Substitutions in an antibody Fv modelled against a DUF1507 domain-containing protein

The target was a DUF1507 domain-containing protein from Lactobacillales, possibly a single domain of it: MNDSKTVGVLKKNADNIYQLILRQKEHLCLAQCPAFEEVIDTQLFGLSKQLDFAVQIGKIDEDKSHEILNHLEKALNEVYQESHEIIKKEKLNETTKTTD

The starting binder was an antibody Fv, comprising VH and VL: VH: QVQLPESGPRLVKPSETLSLTCSVSGESIFFIKRLWTWIRQHPGKGLEWIGNISYSGSANYSPSLKTRLTISIDTSKNQFYLRLNSATAADTAVYYCARAYIQPLLPGINFYYMDVWGQGTTVTVSS VL: DIVMTQSPLSLPVTPGEPASISCRSSQSLLFDDGYTLLDWYLQKPGQSPQLLIYLVSNRASGVPDRFSGSGSGTYFTLKISRVEAEDVGVYYCMQSLQSPATFGQGTKVEIK

Predicted starting complex, target first:
């Protein structure tokens, strides 16, 4: 049903997208920069086509394809939550500067 | 331009399933900062949020409809769907699809705003 | 569910004059990051809703600066500094702090 080598390659490709986003987290541009959103969307579109192909040729099923995407979405949400915490801290720091 | 035309049967018999399609044009539905949303408006009444779905197929549903409601997505067709089982006259409404944009700094359980709306399709549940 | 209550429900106006619409939520719309999750939509006659104001006070793209939003906590106001004929329609406030997202009942703005 699900070819283990195919699953391994697709999970690695998903992880590469995660790492790309993780490296951008510290610049804060990712969440506020449409150009970087477009780059990430292009990477996700590419992964979605690899997943579609693997399903069409019978190497994985639809459930495995959705599982890989769900794990990536969860990982990306964690990066966005951390970026949000950085923004909260910057907002607090600007407030304490003005009271000094 | 992003456009979100709704389509599906305009008349549904009681107890049958209400099924609608939202066709997304002008951008890929596979976009990370978007939630693809269904909203309805009963005759002479206000707006009611029904639910949404992300690019990965993760859906959220209004608690009042959750037991009858399925939202799904087909990225290869750039479409997302509404299925509402066991329709009653109370489901008669104009149904809108909308793109919910997540504020870039606020990853969330909830959406911040719907910046693109479809034209709406009227569904009547009647014998 | 968070209940959103608008006032007035009907608002007849004279072109060129100001208009004000209020919205109350049954609980605070303040999120833990300092953002307040309150938006305004306009549904013109025979049209789909369109985004007008997001996050209390930010105008959506293409929205004239005669529209302004304000408020905090549980009380919010949409103001139109000089009403024009094209501003007629039903105005809705909406919260997205808690699922399900909920709308106010609508305020119908119409020319006297």
């Amino acid at each position: 049903m699900n070819d283990s080598k195919t699953v391994g390659v697709l999970k690695k490709n998903a992880d590469n997208i995660y790492q790309l986003i993780l490296r951008q987290k510290e610049h804060l541009c990712l969440a506020q920069c449409p150009a970087f959103e477009e780059v990430i969307d292009t990477q996700l579109f590419g992964l979605s086509k690899q997943l579609d192909f693997a399903v069409q040729i019978g190497k994985i099923d639809e459930d495995k394809s959705h599982e890989i995407l769900n794990h990536l979405e969860k990982a990306l949400n964690e990066v966005y939550q951390e970026s949000h915490e950085i923004i909260k801290k910057e907002k607090l720091n600007e407030t304490t500067k003005t009271t000094d | 331009q992003v456009q979100l035309p709704e389509s599906g049967p305009r008349l549904v018999k009681p107890s049958e399933t209400l099924s609608l399609t939202c066709s997304v044009s002008g951008e890929s539905i596979f976009f990370i900062k978007r939630l693809w949303t269904w909203i309805r408006q009963h005759p002479g009444k206000g707006l009611e949020w029904i639910g949404n779905i992300s690019y990965s197929g993760s859906a959220n549903y209004s608690p009042s409809l959750k037991t009858r409601l399925t939202i799904s997505i087909d990225t290869s067709k750039n479409q997302f769907y509404l299925r509402l089982n066991s329709a009653t006259a109370a489901d008669t409404a104009v149904y809108y699809c909308a793109r919910a944009y997540i504020q870039p700094l606020l990853p969330g359980i909830n959406f911040y705003y719907m910046d693109v709306w479809g034209q709406g399709t009227t569904v009547t549940v009647s014998s | 569910d968070i209940v959103m209550t608008q006032s007035p429900l009907s608002l007849p106006v004279t072109p060129g004059e100001p208009a004000s619409i209020s919205c109350r939520s049954s609980q605070s719309l303040l999120f833990d990051d300092g953002y307040t999750l309150l938006d305004w939509y306009l549904q013109k006659p025979g049209q789909s809703p369109q985004l007008l104001i997001y996050l209390v006070s930010n105008r959506a793209s293409g929205v004239p600066d005669r529209f302004s939003g304000s408020g905090s906590g549980t009380y919010f106001t949409l103001k139109i500094s000089r009403v024009e004929a094209e501003d007629v329609g039903v105005y809705y406030c909406m919260q997205s702090l808690q699922s399900p997202a909920t709308f106010g009942q609508g305020t119908k703005v119409e020319i006297k």

The site was a helical surface between Ala31 and Lys88 of the target, mixing hydrophobic, polar and charged side chains. Binder residues carry the prefix H: or L: for the heavy or light chain, and target residues have none. Numbering is sequential along each chain and follows no antibody scheme. All structures and outcomes came from computational prediction, and none was measured at the bench. Each mutant was compared with the parent, meaning the best design up to that point.

1. H:S28F, in CDR-H1, was predicted to bind worse than the starting design. Neither version could be placed reliably on the target, so no contact explained the cost of exchanging a small hydroxyl side chain for an aromatic ring. H:Ser28 was retained.

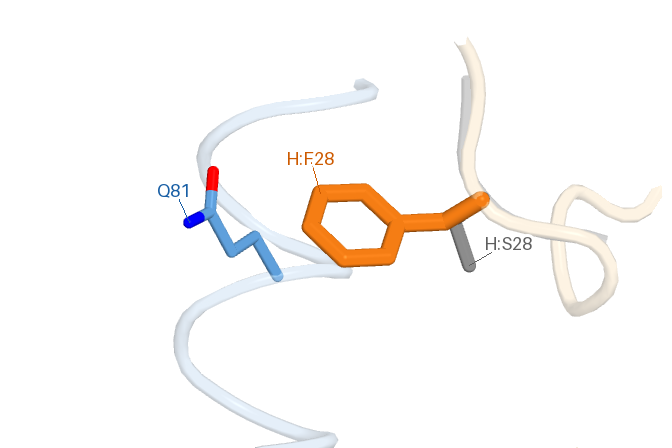
H:S28F is shown with target Gln81, with the old side chain gray, the new one orange and target residues blue, as in all close-ups. Here and below, any dashes link polar atoms that lie close in one sampled model; the description keeps to bonds found in a majority of the models.

2. H:L105P, in CDR-H3, outperformed the parent in silico. With leucine the binding orientation had been uncertain, whereas the mutant took up a defined pose with H:Pro105 against Ala31. Proline restricts the backbone, and following H:Pro104 it may have stiffened the loop into a shape suited to the surface. This mutant became the parent.

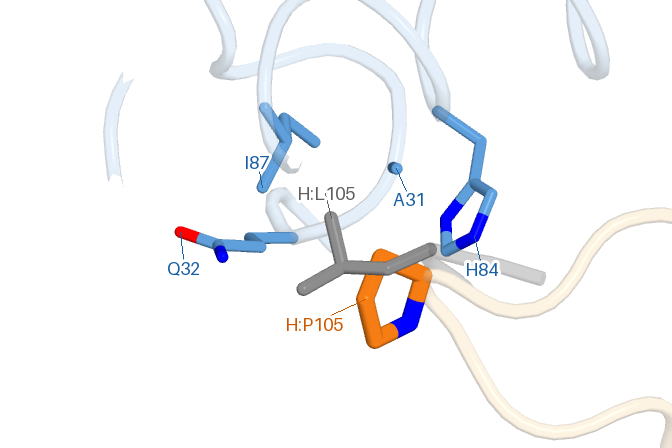
H:L105P is shown with target Ala31, Gln32, His84 and Ile87.

3. H:F30M, in CDR-H1, was expected to be a much stronger binder. Methionine lay against Leu44, Ser48 and Leu69, just as phenylalanine had. The gains appeared further along the loop, where H:Ile32 now packed against Glu37 and H:Arg34 formed a salt bridge with it. A flexible, unbranched side chain plausibly fitted this largely hydrophobic patch more easily than a rigid ring, letting its neighbours settle. The substitution was carried forward.

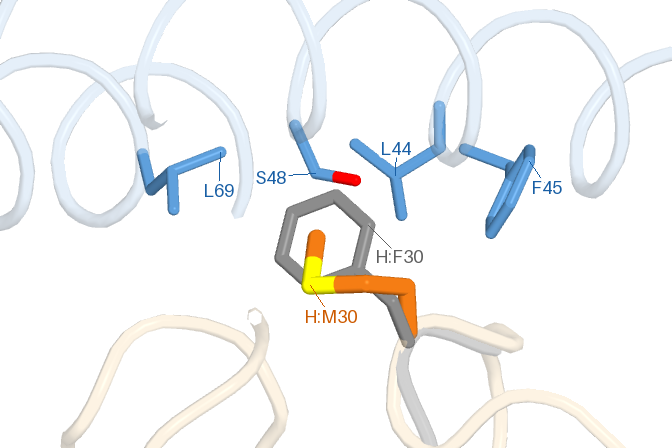
H:F30M is shown with target Leu44, Phe45, Ser48 and Leu69.

4. H:I109E, in CDR-H3, left predicted binding essentially unchanged. Isoleucine had only grazed Asn77, and glutamate made no persistent contact with the target. A position at the margin of the interface could apparently accommodate an acidic group without profiting from it. The parent was kept.

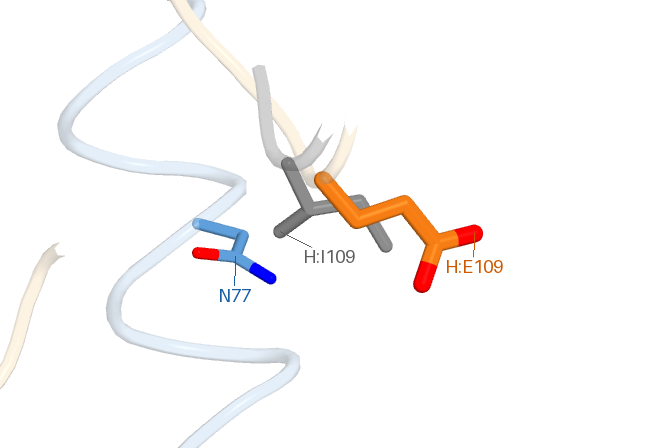
H:I109E is shown with target Asn77.

5. H:S56L, in CDR-H2, was computed to be highly unfavorable. H:Ser56 had nestled against Leu69, Asn70 and Glu73, with a hydrogen bond to Glu73 and a backbone hydrogen bond to His66. With leucine, the model no longer found a dependable pose. The larger side chain had no hydroxyl to offer and probably did not fit so close to the helix. It was not adopted.

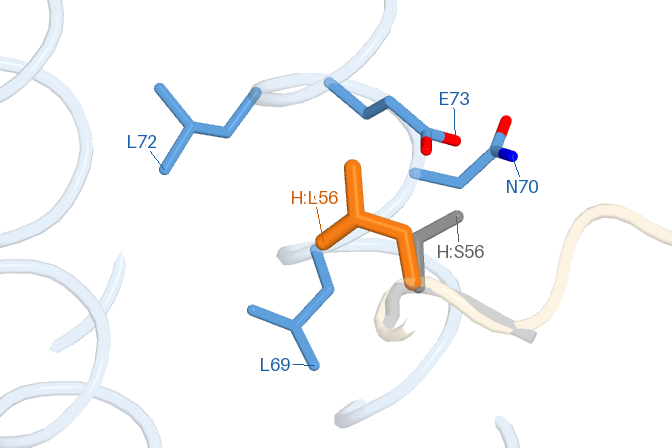
H:S56L is shown with target Leu69, Asn70, Leu72 and Glu73.

6. H:S58P, also in CDR-H2, was predicted to bind far worse. Serine had made only glancing contact with Asn70 and Glu73, yet the mutant lacked a well-defined pose altogether. Such light contacts hardly accounted for the loss. More likely, proline's constrained backbone and missing amide hydrogen distorted the turn that presented H:Ser56. Serine stayed in place.

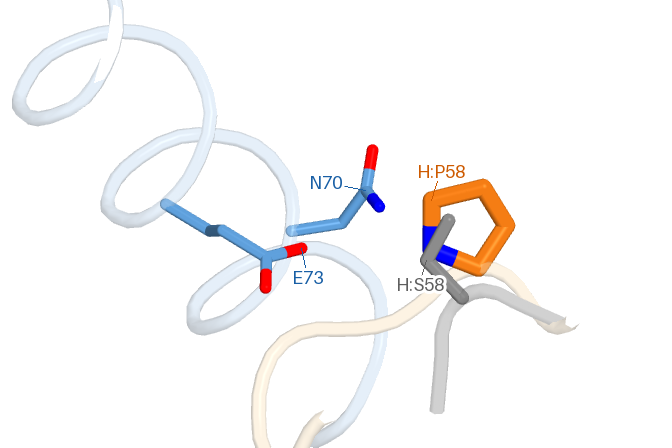
H:S58P is shown with target Asn70 and Glu73.

7. H:I109R underperformed the parent by a wide margin in silico. Like glutamate before it, arginine gave up the light touch on Asn77 and found no lasting partner. This time, however, Glu37 also lost its packing with H:Ile32 and its hydrogen bond with H:Tyr101. Since glutamate had been tolerated, removal of isoleucine was an unlikely cause, and the length or positive charge of arginine may have disturbed the loops indirectly. H:Ile109 was retained.

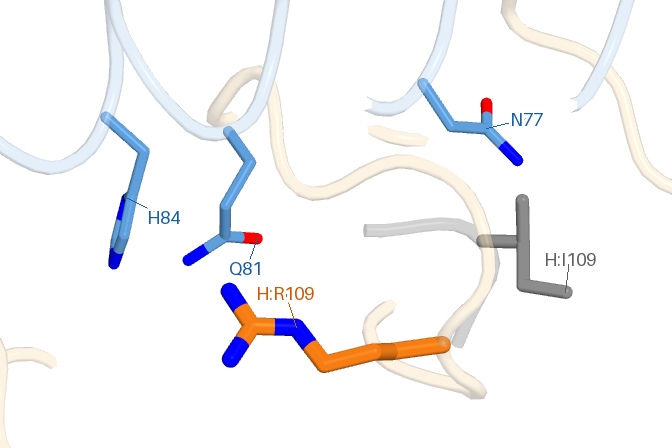
H:I109R is shown with target Asn77, Gln81 and His84.

8. H:P104L, in CDR-H3, was computed to be favorable. In the parent, H:Pro104 had rested on Ala31, whereas leucine packed against His84. Its neighbours gained contacts too, H:Pro105 with Asn77 and Tyr80, and H:Leu106 with Gln81. A freer backbone and a longer hydrophobic side chain seemed to let the loop lie along the helix bearing these residues. This mutant became the new parent.

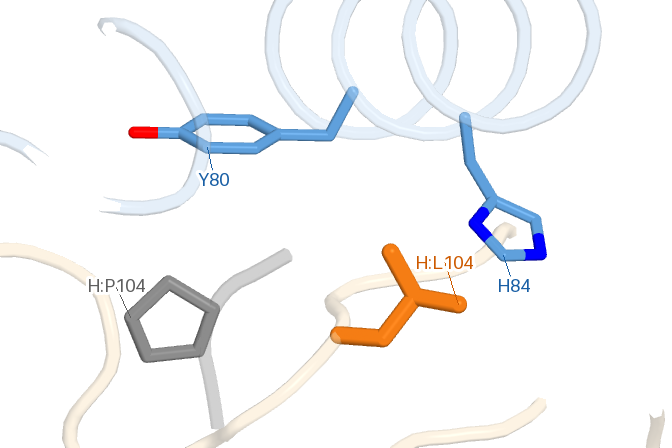
H:P104L is shown with target Tyr80 and His84.

9. H:S56T was expected to be a much weaker binder. In the current parent, H:Ser56 formed hydrogen bonds with both Asn70 and Glu73. Threonine preserved the packing, the backbone bond to His66 and the bond to Asn70, but lost the bond to Glu73, as did nearby H:Ser54. The added methyl group presumably shifted the loop enough to misalign both hydroxyls with the carboxylate. The parent was kept.

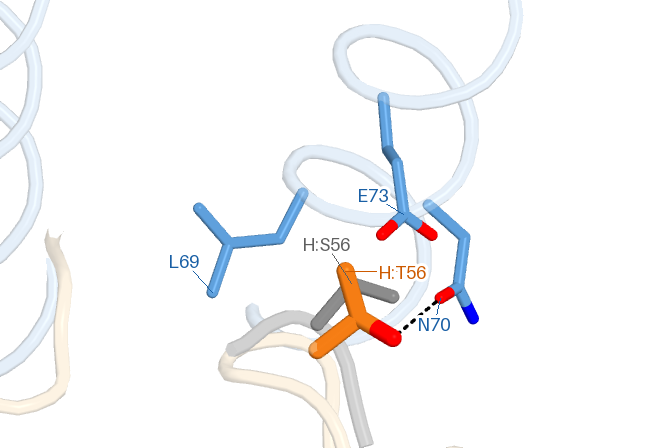
H:S56T is shown with target Leu69, Asn70 and Glu73.

10. With H:S56G, the binder was predicted to bind worse. Glycine made backbone hydrogen bonds to Asn70 and Glu73, but serine's packing and its bond to His66 disappeared. H:Tyr55 also left Leu69, although H:Lys33 gained contact with Glu37. The penalty was milder than for leucine or threonine, suggesting that excess bulk here cost more than an absent side chain. Serine was again retained.

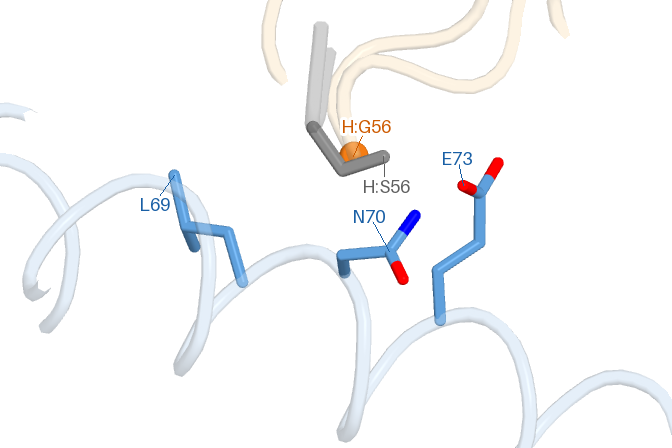
H:S56G is shown with target Leu69, Asn70 and Glu73.

11. H:P105G was computed to be strongly unfavorable. Proline had packed against Asn77 and Tyr80, whereas glycine merely brushed Tyr80, Gln81 and His84. H:Lys33 gained contact with Glu37 but lost Tyr80, H:Tyr55 lost Leu69, and H:Ser56 lost its backbone bond to His66. These changes across the heavy-chain loops suggested that the proline ring helped to seat the whole binder. The substitution was discarded.

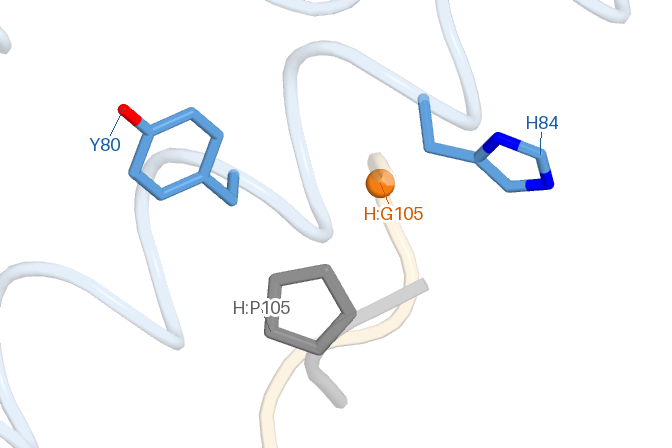
H:P105G is shown with target Tyr80 and His84.

12. H:F31Y, in CDR-H1, performed about as well as the parent in silico. Either ring packed against Asp41, and the added hydroxyl made no new hydrogen bond to the target. Elsewhere, H:Lys33 gained contact with Glu37 while H:Pro105 lost Asn77. The position appeared to accept either aromatic residue, and H:Phe31 was kept.

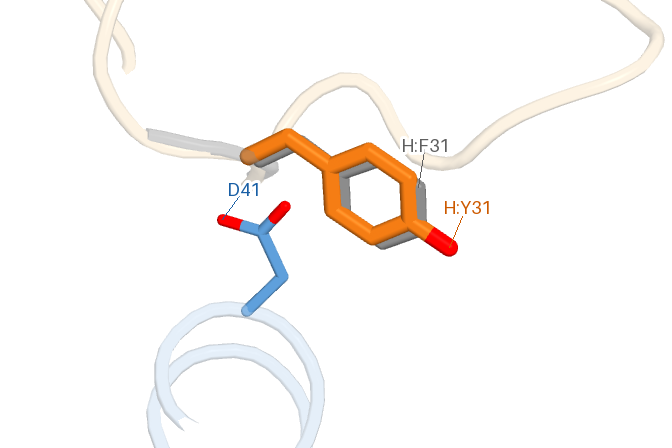
H:F31Y is shown with target Asp41.

13. H:P105D was predicted to bind much worse. The packing of proline on Asn77 and Tyr80 gave way to a complex with no reliable orientation. Aspartate removed the backbone constraint, as glycine had, and its charge was probably a further liability beside an aromatic ring. It was not carried forward.

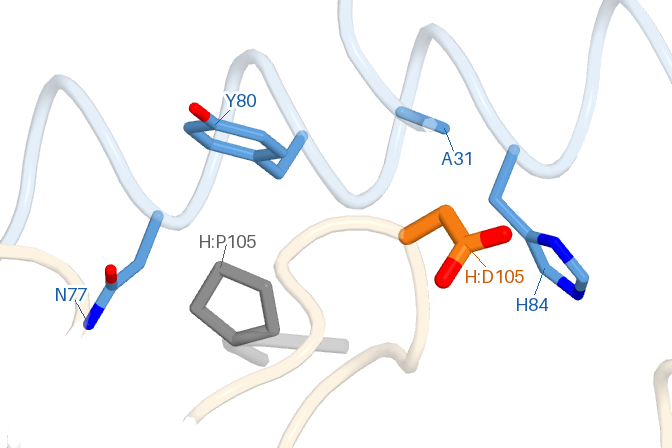
H:P105D is shown with target Ala31, Asn77, Tyr80 and His84.

14. H:S54R, in CDR-H2, was expected to be a far weaker binder. H:Ser54 had formed a hydrogen bond with Glu73, and the mutant could not be positioned with confidence. Arginine can in principle pair with glutamate, but it was probably too long for a gap that a serine hydroxyl already spanned. The parent was unchanged.

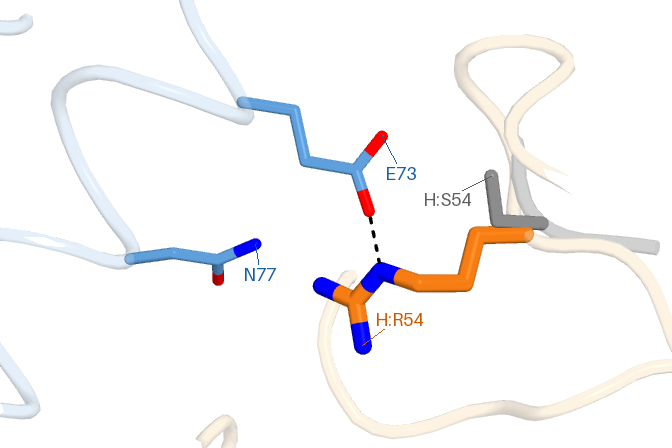
H:S54R is shown with target Glu73 and Asn77.

15. H:P105A underperformed markedly in silico. Alanine held no stable contact in place of proline's packing on Asn77 and Tyr80. As with glycine, H:Lys33 lost Tyr80 and H:Ser56 lost its backbone bond to His66. A small nonpolar side chain was thus insufficient, which pointed to the shape and rigidity of the ring. H:Pro105 remained.

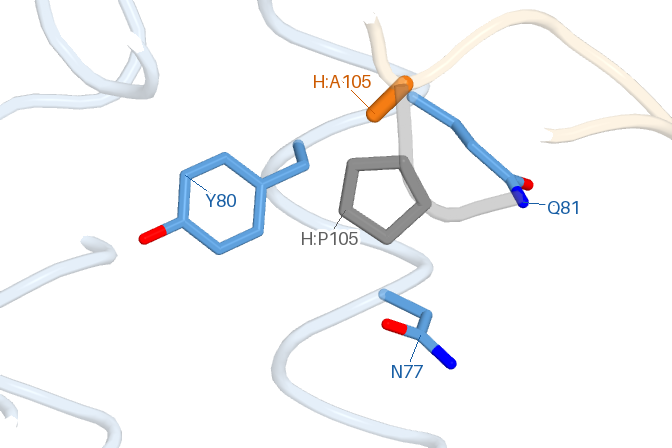
H:P105A is shown with target Asn77, Tyr80 and Gln81.

The best design overall was mutant 8, which combined H:L105P, H:F30M and H:P104L. It had a confidently modelled interface and was predicted to bind far better than the starting Fv.

Its sequence was: VH: QVQLPESGPRLVKPSETLSLTCSVSGESIMFIKRLWTWIRQHPGKGLEWIGNISYSGSANYSPSLKTRLTISIDTSKNQFYLRLNSATAADTAVYYCARAYIQLPLPGINFYYMDVWGQGTTVTVSS VL: DIVMTQSPLSLPVTPGEPASISCRSSQSLLFDDGYTLLDWYLQKPGQSPQLLIYLVSNRASGVPDRFSGSGSGTYFTLKISRVEAEDVGVYYCMQSLQSPATFGQGTKVEIK

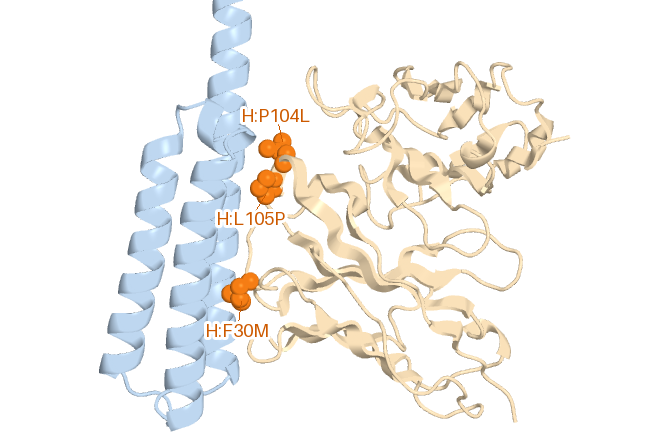
The final complex is shown with the target pale blue, the binder pale orange and side chains that differ from the start as orange spheres.

On this target, the predictions favored an interface carried mainly by the heavy-chain loops. In CDR-H1, the patch of Leu44, Ser48 and Leu69 preferred flexible, hydrophobic H:Met30 to phenylalanine, while Asp41 accepted either aromatic residue tried at H:31. Glu37 was held by packing from H:Ile32, a salt bridge from H:Lys33 and a hydrogen bond from H:Tyr101 of CDR-H3. In CDR-H2, the surface around Asn70 and Glu73 favored small hydroxyl side chains at H:Ser54 and H:Ser56, with H:Tyr55 packed between them. In CDR-H3, the preferred arrangement placed hydrophobic H:Leu104 on His84, rigid H:Pro105 on Asn77 and Tyr80, and H:Leu106 and H:Pro107 on Gln81. The light chain contributed L:Tyr35 and L:Asp32 at His84, the latter also forming a salt bridge with Lys88, though neither was varied. The predictions argued against added bulk at H:54 or H:56, glycine at H:56, proline at H:58, arginine at H:109 and any tested alternative to proline at H:105.